Fitting a small helical binder to a Rhodocyclus protein

A phenylalanine sits in a loop at one side of this site, offering its aromatic ring beside a stretch of strands lined with small, polar and hydrophobic side chains. The target is a PEPxxWA-CTERM sorting domain-containing protein from Rhodocyclus, possibly just one domain of it. Every structure and binding effect described here is computed, and none is measured.

Target sequence: MTHSLRKKAVGVAVMLGLAAASLAPLQASATTYDLGVNPSFADTVTYKVKGTFEDLFTFTLNPAADLAAQGVALNFTKFSNITGGTFQLFSGIPGSKQATSIGTSVSLNNIEHDYFKLSSGDYFFNVRGKVDGTGGGSYIFSLVATPVPEPGEWALLLSGLGLIGTMIRRRSRSLGA

Starting binder, 63 residues: DAREERRRVLLRNILERLKKLFDESSPEMARDYLEAARRIFAEEDAREFYEEFVAYVERKLAQ

Co-folded model of the target and the binder:
């Protein structure tokens, strides 16, 4: 169960571009996790080396959903520590110009955050922080999507089912009451 | 209510990951994990999850 820093840095992310921050080390590590559709997810992420990280958890909502997320840094004294950890929800695809933040960033201090009536589509969480424990740092991240009616279509479907249900109850002995 | 149900699922998810991490560690880490669980499940509505984790650790240490 070793997380190689070289594998997590694959893709040579030039975070500074041509901004002659010459000789400044790249301190960001970015890993992308694909959670699939309508996730009910939890996992632990462990870093063995000090530095900043930026992990992306991508997923799709279909249908529209309410979403709840919670994250917690596992800080065991100085040995395992993450400072300033947060998660932030975005709609869209990571790196896209159309990616749009939803709500504010939330600390990795075990505070649950709710997102209501998210339309169907692509989303990602950006989880970031600084590993400063002498043996590294770990966090647990979890999210749960619960389907909800999309505006309009689901309201019409529920209204239609309700009308049909009341009509059946009122129309004959087939409902009994 | 749906919000409360999602919160309980999130807490269950965190609890199960914490159990797995403890299983993959060693018995000497029990105090560290119990302290972490105390912080994670500090709120009154999370007390049952903390108590479940304590019981889990105690069972593992008795093996």
């Amino acid at each position: 169960m070793t997380h190689s820093l070289r594998k997590k840095a694959v893709g040579v992310a030039v975070m500074l571009g041509l901004a002659a921050a010459s000789l400044a080390p790249l301190q960001a590590s970015a890993t992308t996790y694909d959670l699939g559709v309508n996730p009910s997810f939890a996992d632990t992420v462990t870093y063995k080396v000090k530095g900043t990280f930026e992990d992306l958890f991508t997923f799709t909502l279909n249908p529209a959903a309410d979403l709840a997320a919670q994250g917690v840094a596992l800080n065991f004294t100085k040995f395992s520590n993450i400072t300033g950890g947060t998660f932030q929800l975005f709609s869209g695809i990571p790196g896209s110009k159309q990616a749009t933040s939803i709500g504010t960033s939330v600390s990795l201090n075990n505070i649950e955050h709710d997102y209501f009536k998210l339309s169907s589509g692509d989303y990602f969480f950006n989880v970031r922080g600084k590993v400063d424990g002498t043996g590294g740092g770990s966090y647990i991240f979890s999210l749960v999507a619960t389907p909800v009616p999309e505006p309009g279509e689901w309201a019409l479907l529920l209204s239609g089912l309700g009308l049909i249900g009341t009509m059946i109850r009122r129309r004959s002995r087939s409902l009994g009451a | 209510d749906a919000r409360e149900e999602r919160r309980r699922v999130l807490l269950r998810n965190i609890l199960e990951r914490l159990k797995k991490l403890f299983d993959e560690s060693s018995p000497e880490m029990a105090r560290d994990y119990l302290e972490a669980a105390r912080r994670i499940f500090a709120e009154e509505d999370a007390r049952e999850f903390y108590e479940e984790f304590v019981a889990y650790v105690e069972r593992k240490l008795a093996q």

The binder's first helix lies across the target's strands, while its second meets that loop residue, Phe76. Each candidate is made from the best design so far and compared with it. Swaps are always in the binder, and the residues they contact are the target's.

What happens with histidine in place of Arg3, valine in place of Arg6 and proline in place of Arg39?

Prediction: the candidate scores far below the start. The two first-helix arginines give up salt bridges to the target's Asp114 and Asp66, and the binder adopts a different pose. Proline may also disturb the second helix.

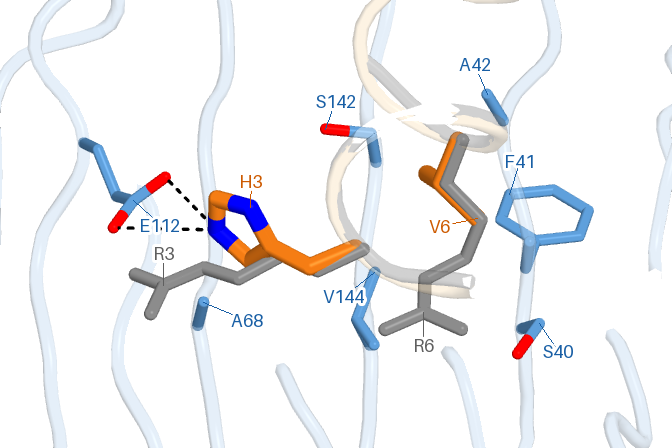
His3 and Val6 near target Glu112, Ser40 and Val144, with the old binder laid onto the new pose; old side chains are gray, new ones orange and target residues blue. The close-ups each come from a single predicted structure, whose polar contacts are dashed; only those that persist from model to model count as bonds in the text.

How about phenylalanine in place of Arg6, glutamate in place of Leu18 and leucine in place of Asp32?

Prediction: this is expected to hurt badly. No reliable pose emerges. Phenylalanine cannot form a salt bridge with the target's Asp66, and Glu18 brings charge near its hydrophobic Leu74 and Ile140, so either could contribute.

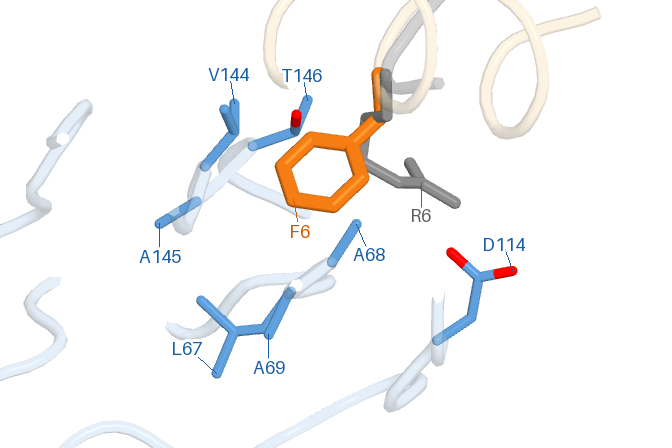
Phe6 near target Ala68, Val144 and Thr146, laid onto the earlier pose.

What does glycine in place of Ala46 do?

Prediction: it scores above the start and is carried forward. Neither residue makes steady contact from this third-helix position. The binder's Ile14 gains packing on the target's Ser142 while Asn13 loses a hydrogen bond there, which leaves the gain unexplained.

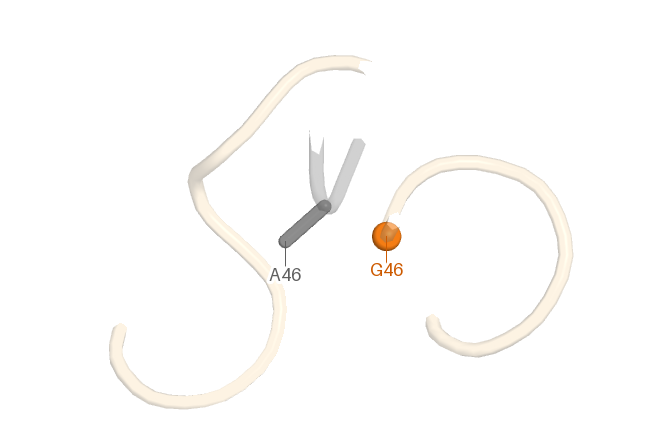
Glycine in place of Ala46, with no target residue close enough to draw.

Does lysine in place of Arg39 matter?

Prediction: it comes out about level, so arginine stays. Both positively charged side chains only graze the target's Asn110.

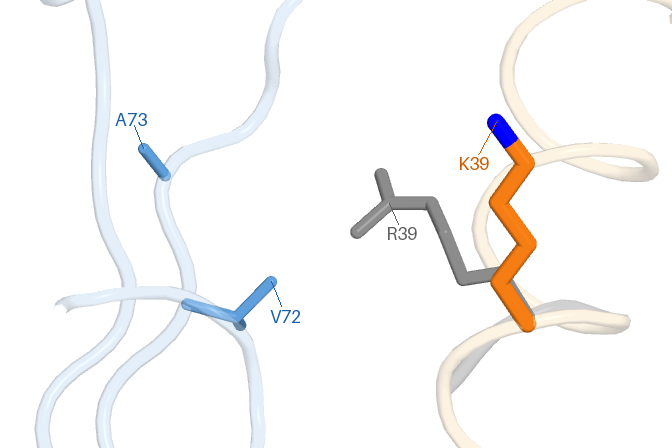
Lysine in place of Arg39, near target Val72 and Ala73.

What comes of arginine in place of Val9, glutamine in place of Arg17 and alanine in place of Leu21?

Prediction: the trio is expected to help, and it becomes the best design so far. Gln17 trades a salt bridge with the target's Asp43 for hydrogen bonds to the side chain and backbone of Thr44. Arg9 still rests on Val144, Ala21 largely withdraws from the interface, and the binder's Arg6 regains its bridge to Asp66. Glutamine's amide both donates and accepts hydrogen bonds, which may suit this strand, though the credit belongs to the group.

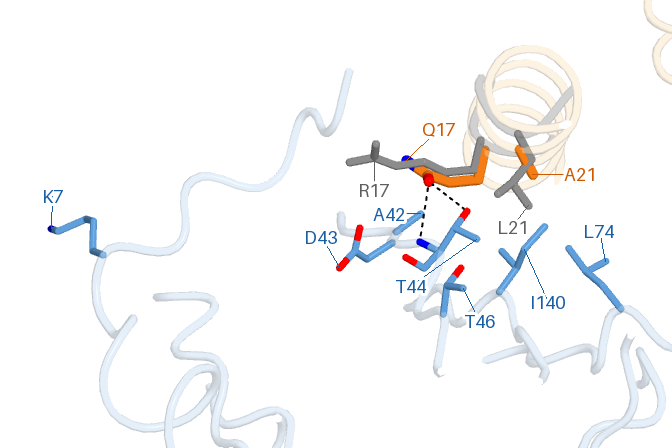
Gln17 and Ala21 near target Asp43, Thr44 and Leu74.

And arginine in place of Glu4, glutamine in place of Asn13, proline in place of Arg31 and glutamate in place of Asp32?

Prediction: this scores above the best design so far, and all four swaps are kept. Gln13, one carbon longer than asparagine, retains the hydrogen bond to the target's Ser40 and adds bonds to Ser142 and the backbones of Phe41 and Leu143. Glu32 still meets Phe76, while Arg4 and Pro31 make no steady contact. The extra reach is a plausible cause, though not tested alone.

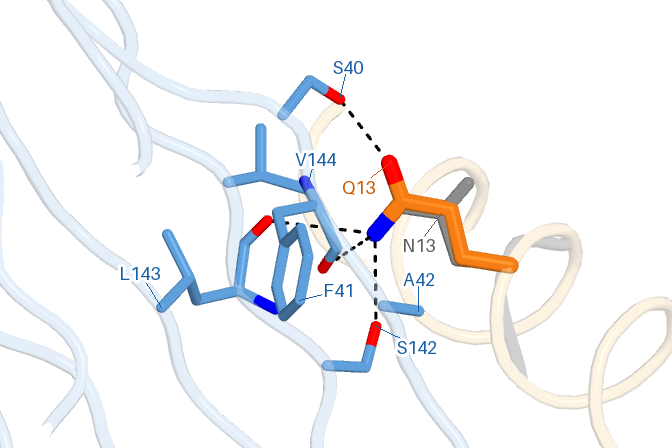
Glutamine in place of Asn13, near target Ser40, Phe41, Ser142 and Leu143.

What about valine in place of Arg3, glutamine in place of Arg6, tyrosine in place of Gln17 and methionine in place of Ala36?

Prediction: the candidate scores far lower. Its placement is uncertain. The swaps remove the charge paired with the target's Asp66 and the amide bonded to Thr44, and add bulk beside Phe76.

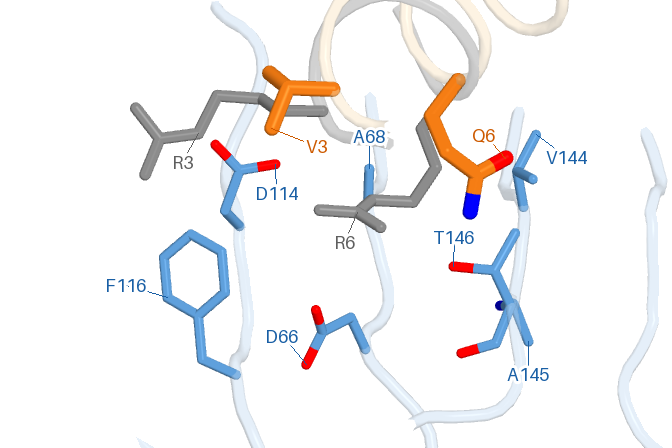
Gln6 and Val3 near target Asp66 and Phe116, laid onto the earlier pose.

How does the binder fare with histidine in place of Arg6, glutamate in place of Arg9, lysine in place of Gln17 and isoleucine in place of Met29?

Prediction: these are expected to hurt considerably. His6 loses the salt bridge to the target's Asp66, Glu9 the hydrogen bond to Ser40, and Lys17 the bonds to Thr44. Ile29 only brushes Phe76. The losses span the interface and may add up.

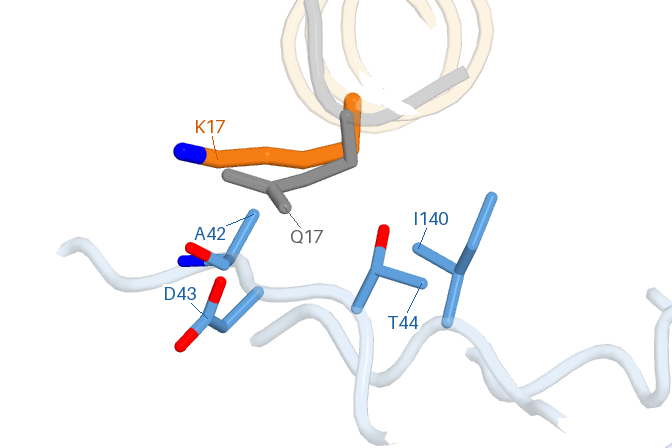
Lysine in place of Gln17, near target Ala42, Asp43 and Thr44.

Is phenylalanine in place of Tyr33 any different?

Prediction: it scores about the same, and tyrosine stays. Either ring rests against the target's Phe76, suggesting that the hydroxyl adds little.

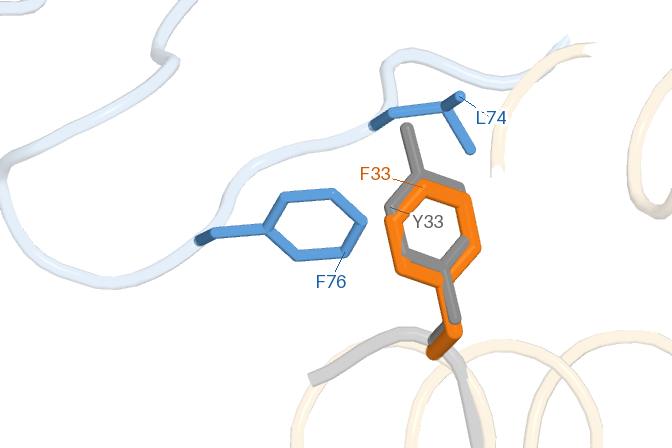
Phenylalanine in place of Tyr33, beside target Leu74 and Phe76.

What follows from glutamate in place of Leu10?

Prediction: this single swap scores far below the best design so far. No dependable pose remains. Leucine nestles among the target's Ala68, Ala69, Leu143 and Val144, next to Glu112. Glutamate would probably bury a charge in that greasy patch, beside another negative charge.

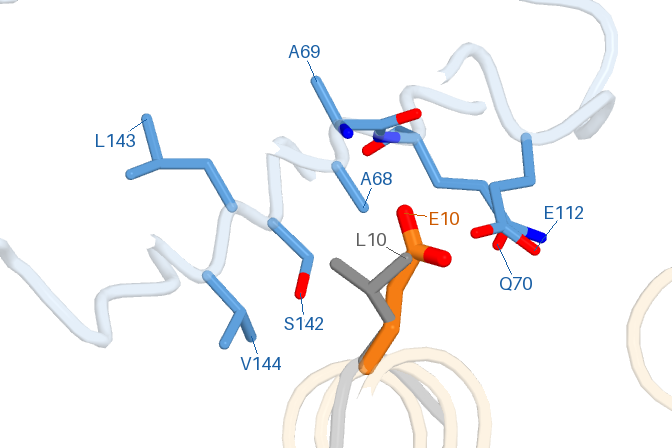
Glu10 near target Ala68, Glu112 and Val144, laid onto the earlier pose.

What if there is alanine in place of Arg9, valine in place of Ile14 and methionine in place of Ile40?

Prediction: the set is expected to hurt a great deal. Ala9 loses the hydrogen bond to the target's Ser40, and the shorter Val14 scarcely reaches Gln70, Ile140 and Ser142. Met40 preserves the contacts with Val72 and Asn110, making the first two swaps likelier causes.

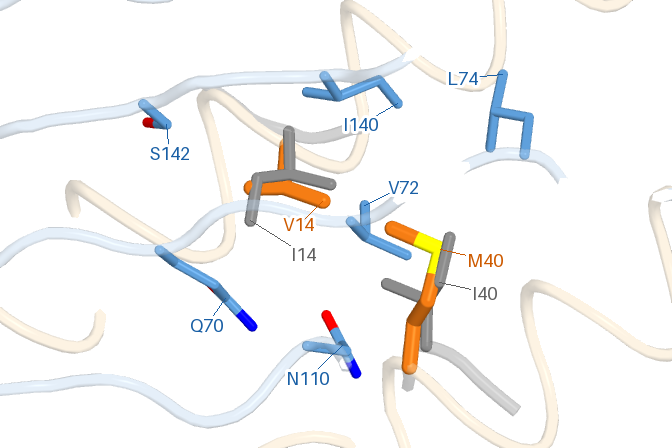
Met40 and Val14 near target Val72, Asn110 and Ile140.

How do methionine in place of Arg3, glutamine in place of Ile14 and tryptophan in place of Tyr33 work out?

Prediction: together they score much lower. Met3 still meets the target's Phe116, and Trp33 touches Leu74 as well as Phe76. Gln14, however, loses Ile140 and Ser142, perhaps because a polar amide fits poorly there. The binder's Arg6 also shifts from Asp66 to Asp114.

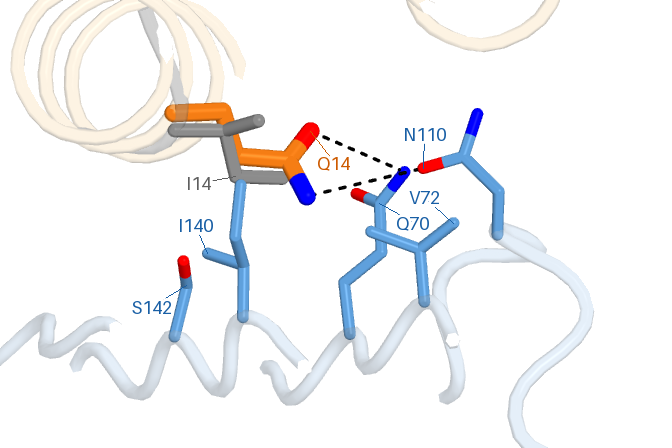
Glutamine in place of Ile14, near target Gln70, Ile140 and Ser142.

What is the effect of asparagine in place of Leu10, tyrosine in place of Gln13 and methionine in place of Tyr33?

Prediction: the expected harm is large. The pose shifts, with Asn10 leaving the hydrophobic patch to bond with the target's Gln70 and Ser142, and Tyr13 moving to Thr44. Met33 stays on Phe76. The new hydrogen bonds apparently cannot repay the lost fit.

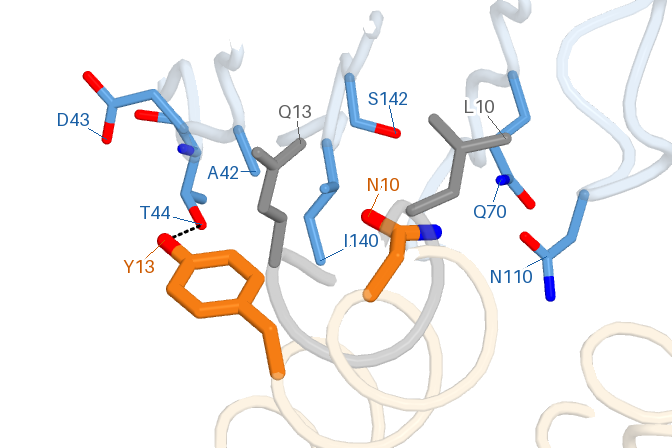
Asn10 and Tyr13 near target Gln70, Ser142 and Thr44.

What about glutamine in place of Arg3, tyrosine in place of Arg7, isoleucine in place of Leu10 and glutamate in place of Ile40?

Prediction: this candidate scores far below the best design so far. The binder slides, losing its salt bridge to the target's Asp66. Gln3 leaves Phe116, Tyr7 gives up the bridge to Glu112, and Glu40 abandons Val72 and Asn110. Ile10 touches only Gln70 and Ser142, so leucine's shape may matter, although the other swaps could drive the move.

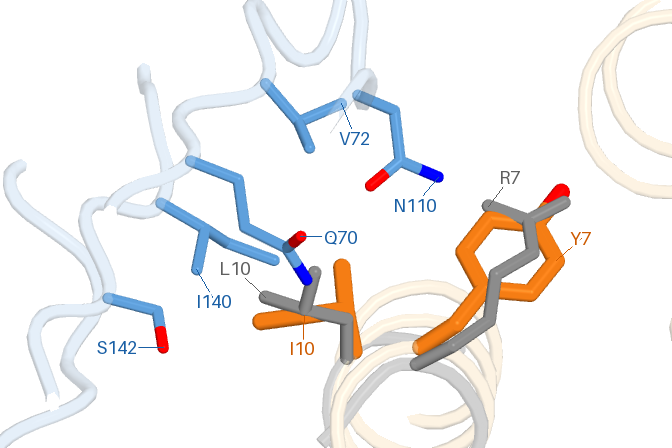
Ile10 and Tyr7 near target Gln70, Ser142 and Asn110, with the old binder laid onto the new pose.

What does lysine in place of Gln13 do?

Prediction: on its own, it is expected to hurt severely. Lysine keeps the hydrogen bond to the target's Ser40 but loses those to Ser142, Phe41 and Leu143. Its tip can only donate, so it probably cannot link the strands as the amide does.

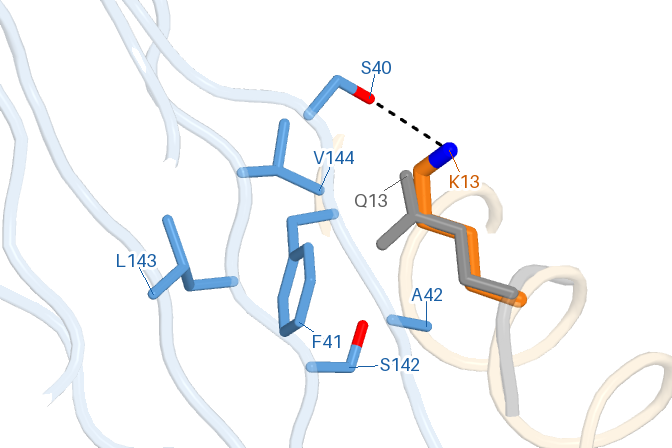
Lysine in place of Gln13, near target Ser40, Phe41 and Ser142.

And leucine in place of Ile14, aspartate in place of Met29 and leucine in place of Arg39?

Prediction: the result scores far lower. Leu14 keeps the same partners, and Leu39 gains a backbone hydrogen bond to the target's Asn110. Asp29 loses Phe76, and the binder's Leu10 loses its backbone bond to Ser142. Either loss could contribute.

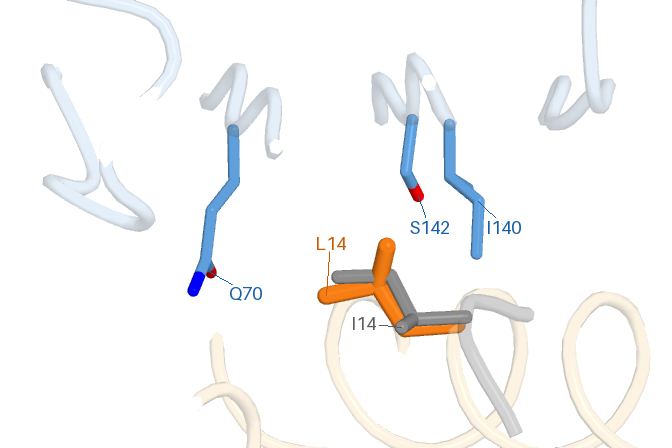
Leucine in place of Ile14, near target Gln70, Ile140 and Ser142.

The best design overall carries Arg4, Arg9, Gln13, Gln17, Ala21, Pro31, Glu32 and Gly46. It scores far above the start, and its modelled interface is a confident one.

Final binder: DARRERRRRLLRQILEQLKKAFDESSPEMAPEYLEAARRIFAEEDGREFYEEFVAYVERKLAQ

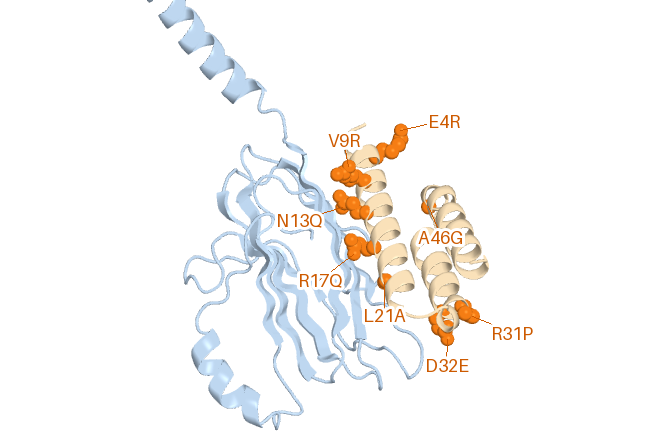
The final complex, with the target pale blue, the binder pale orange and changed side chains as orange spheres.

The predictions favor a hydrophobic center on the binder's first helix: leucine at 10 against the target's Ala68 and Val144, and isoleucine at 14 against Ile140. Beside it, they favor glutamines at 13 and 17, hydrogen bonding to the target's strands, and arginines at 6 and 7, paired with Asp66 and Glu112. On the second helix, they favor Met29 and an aromatic ring at 33 against the target's Phe76, with Ile40 on Val72.

The clearest things to avoid are glutamate at binder position 10 and lysine at 13, each expected to weaken binding sharply by itself. Replacing Arg6 or Ile14 also scores poorly every time, but always alongside other swaps, so those preferences are less certain.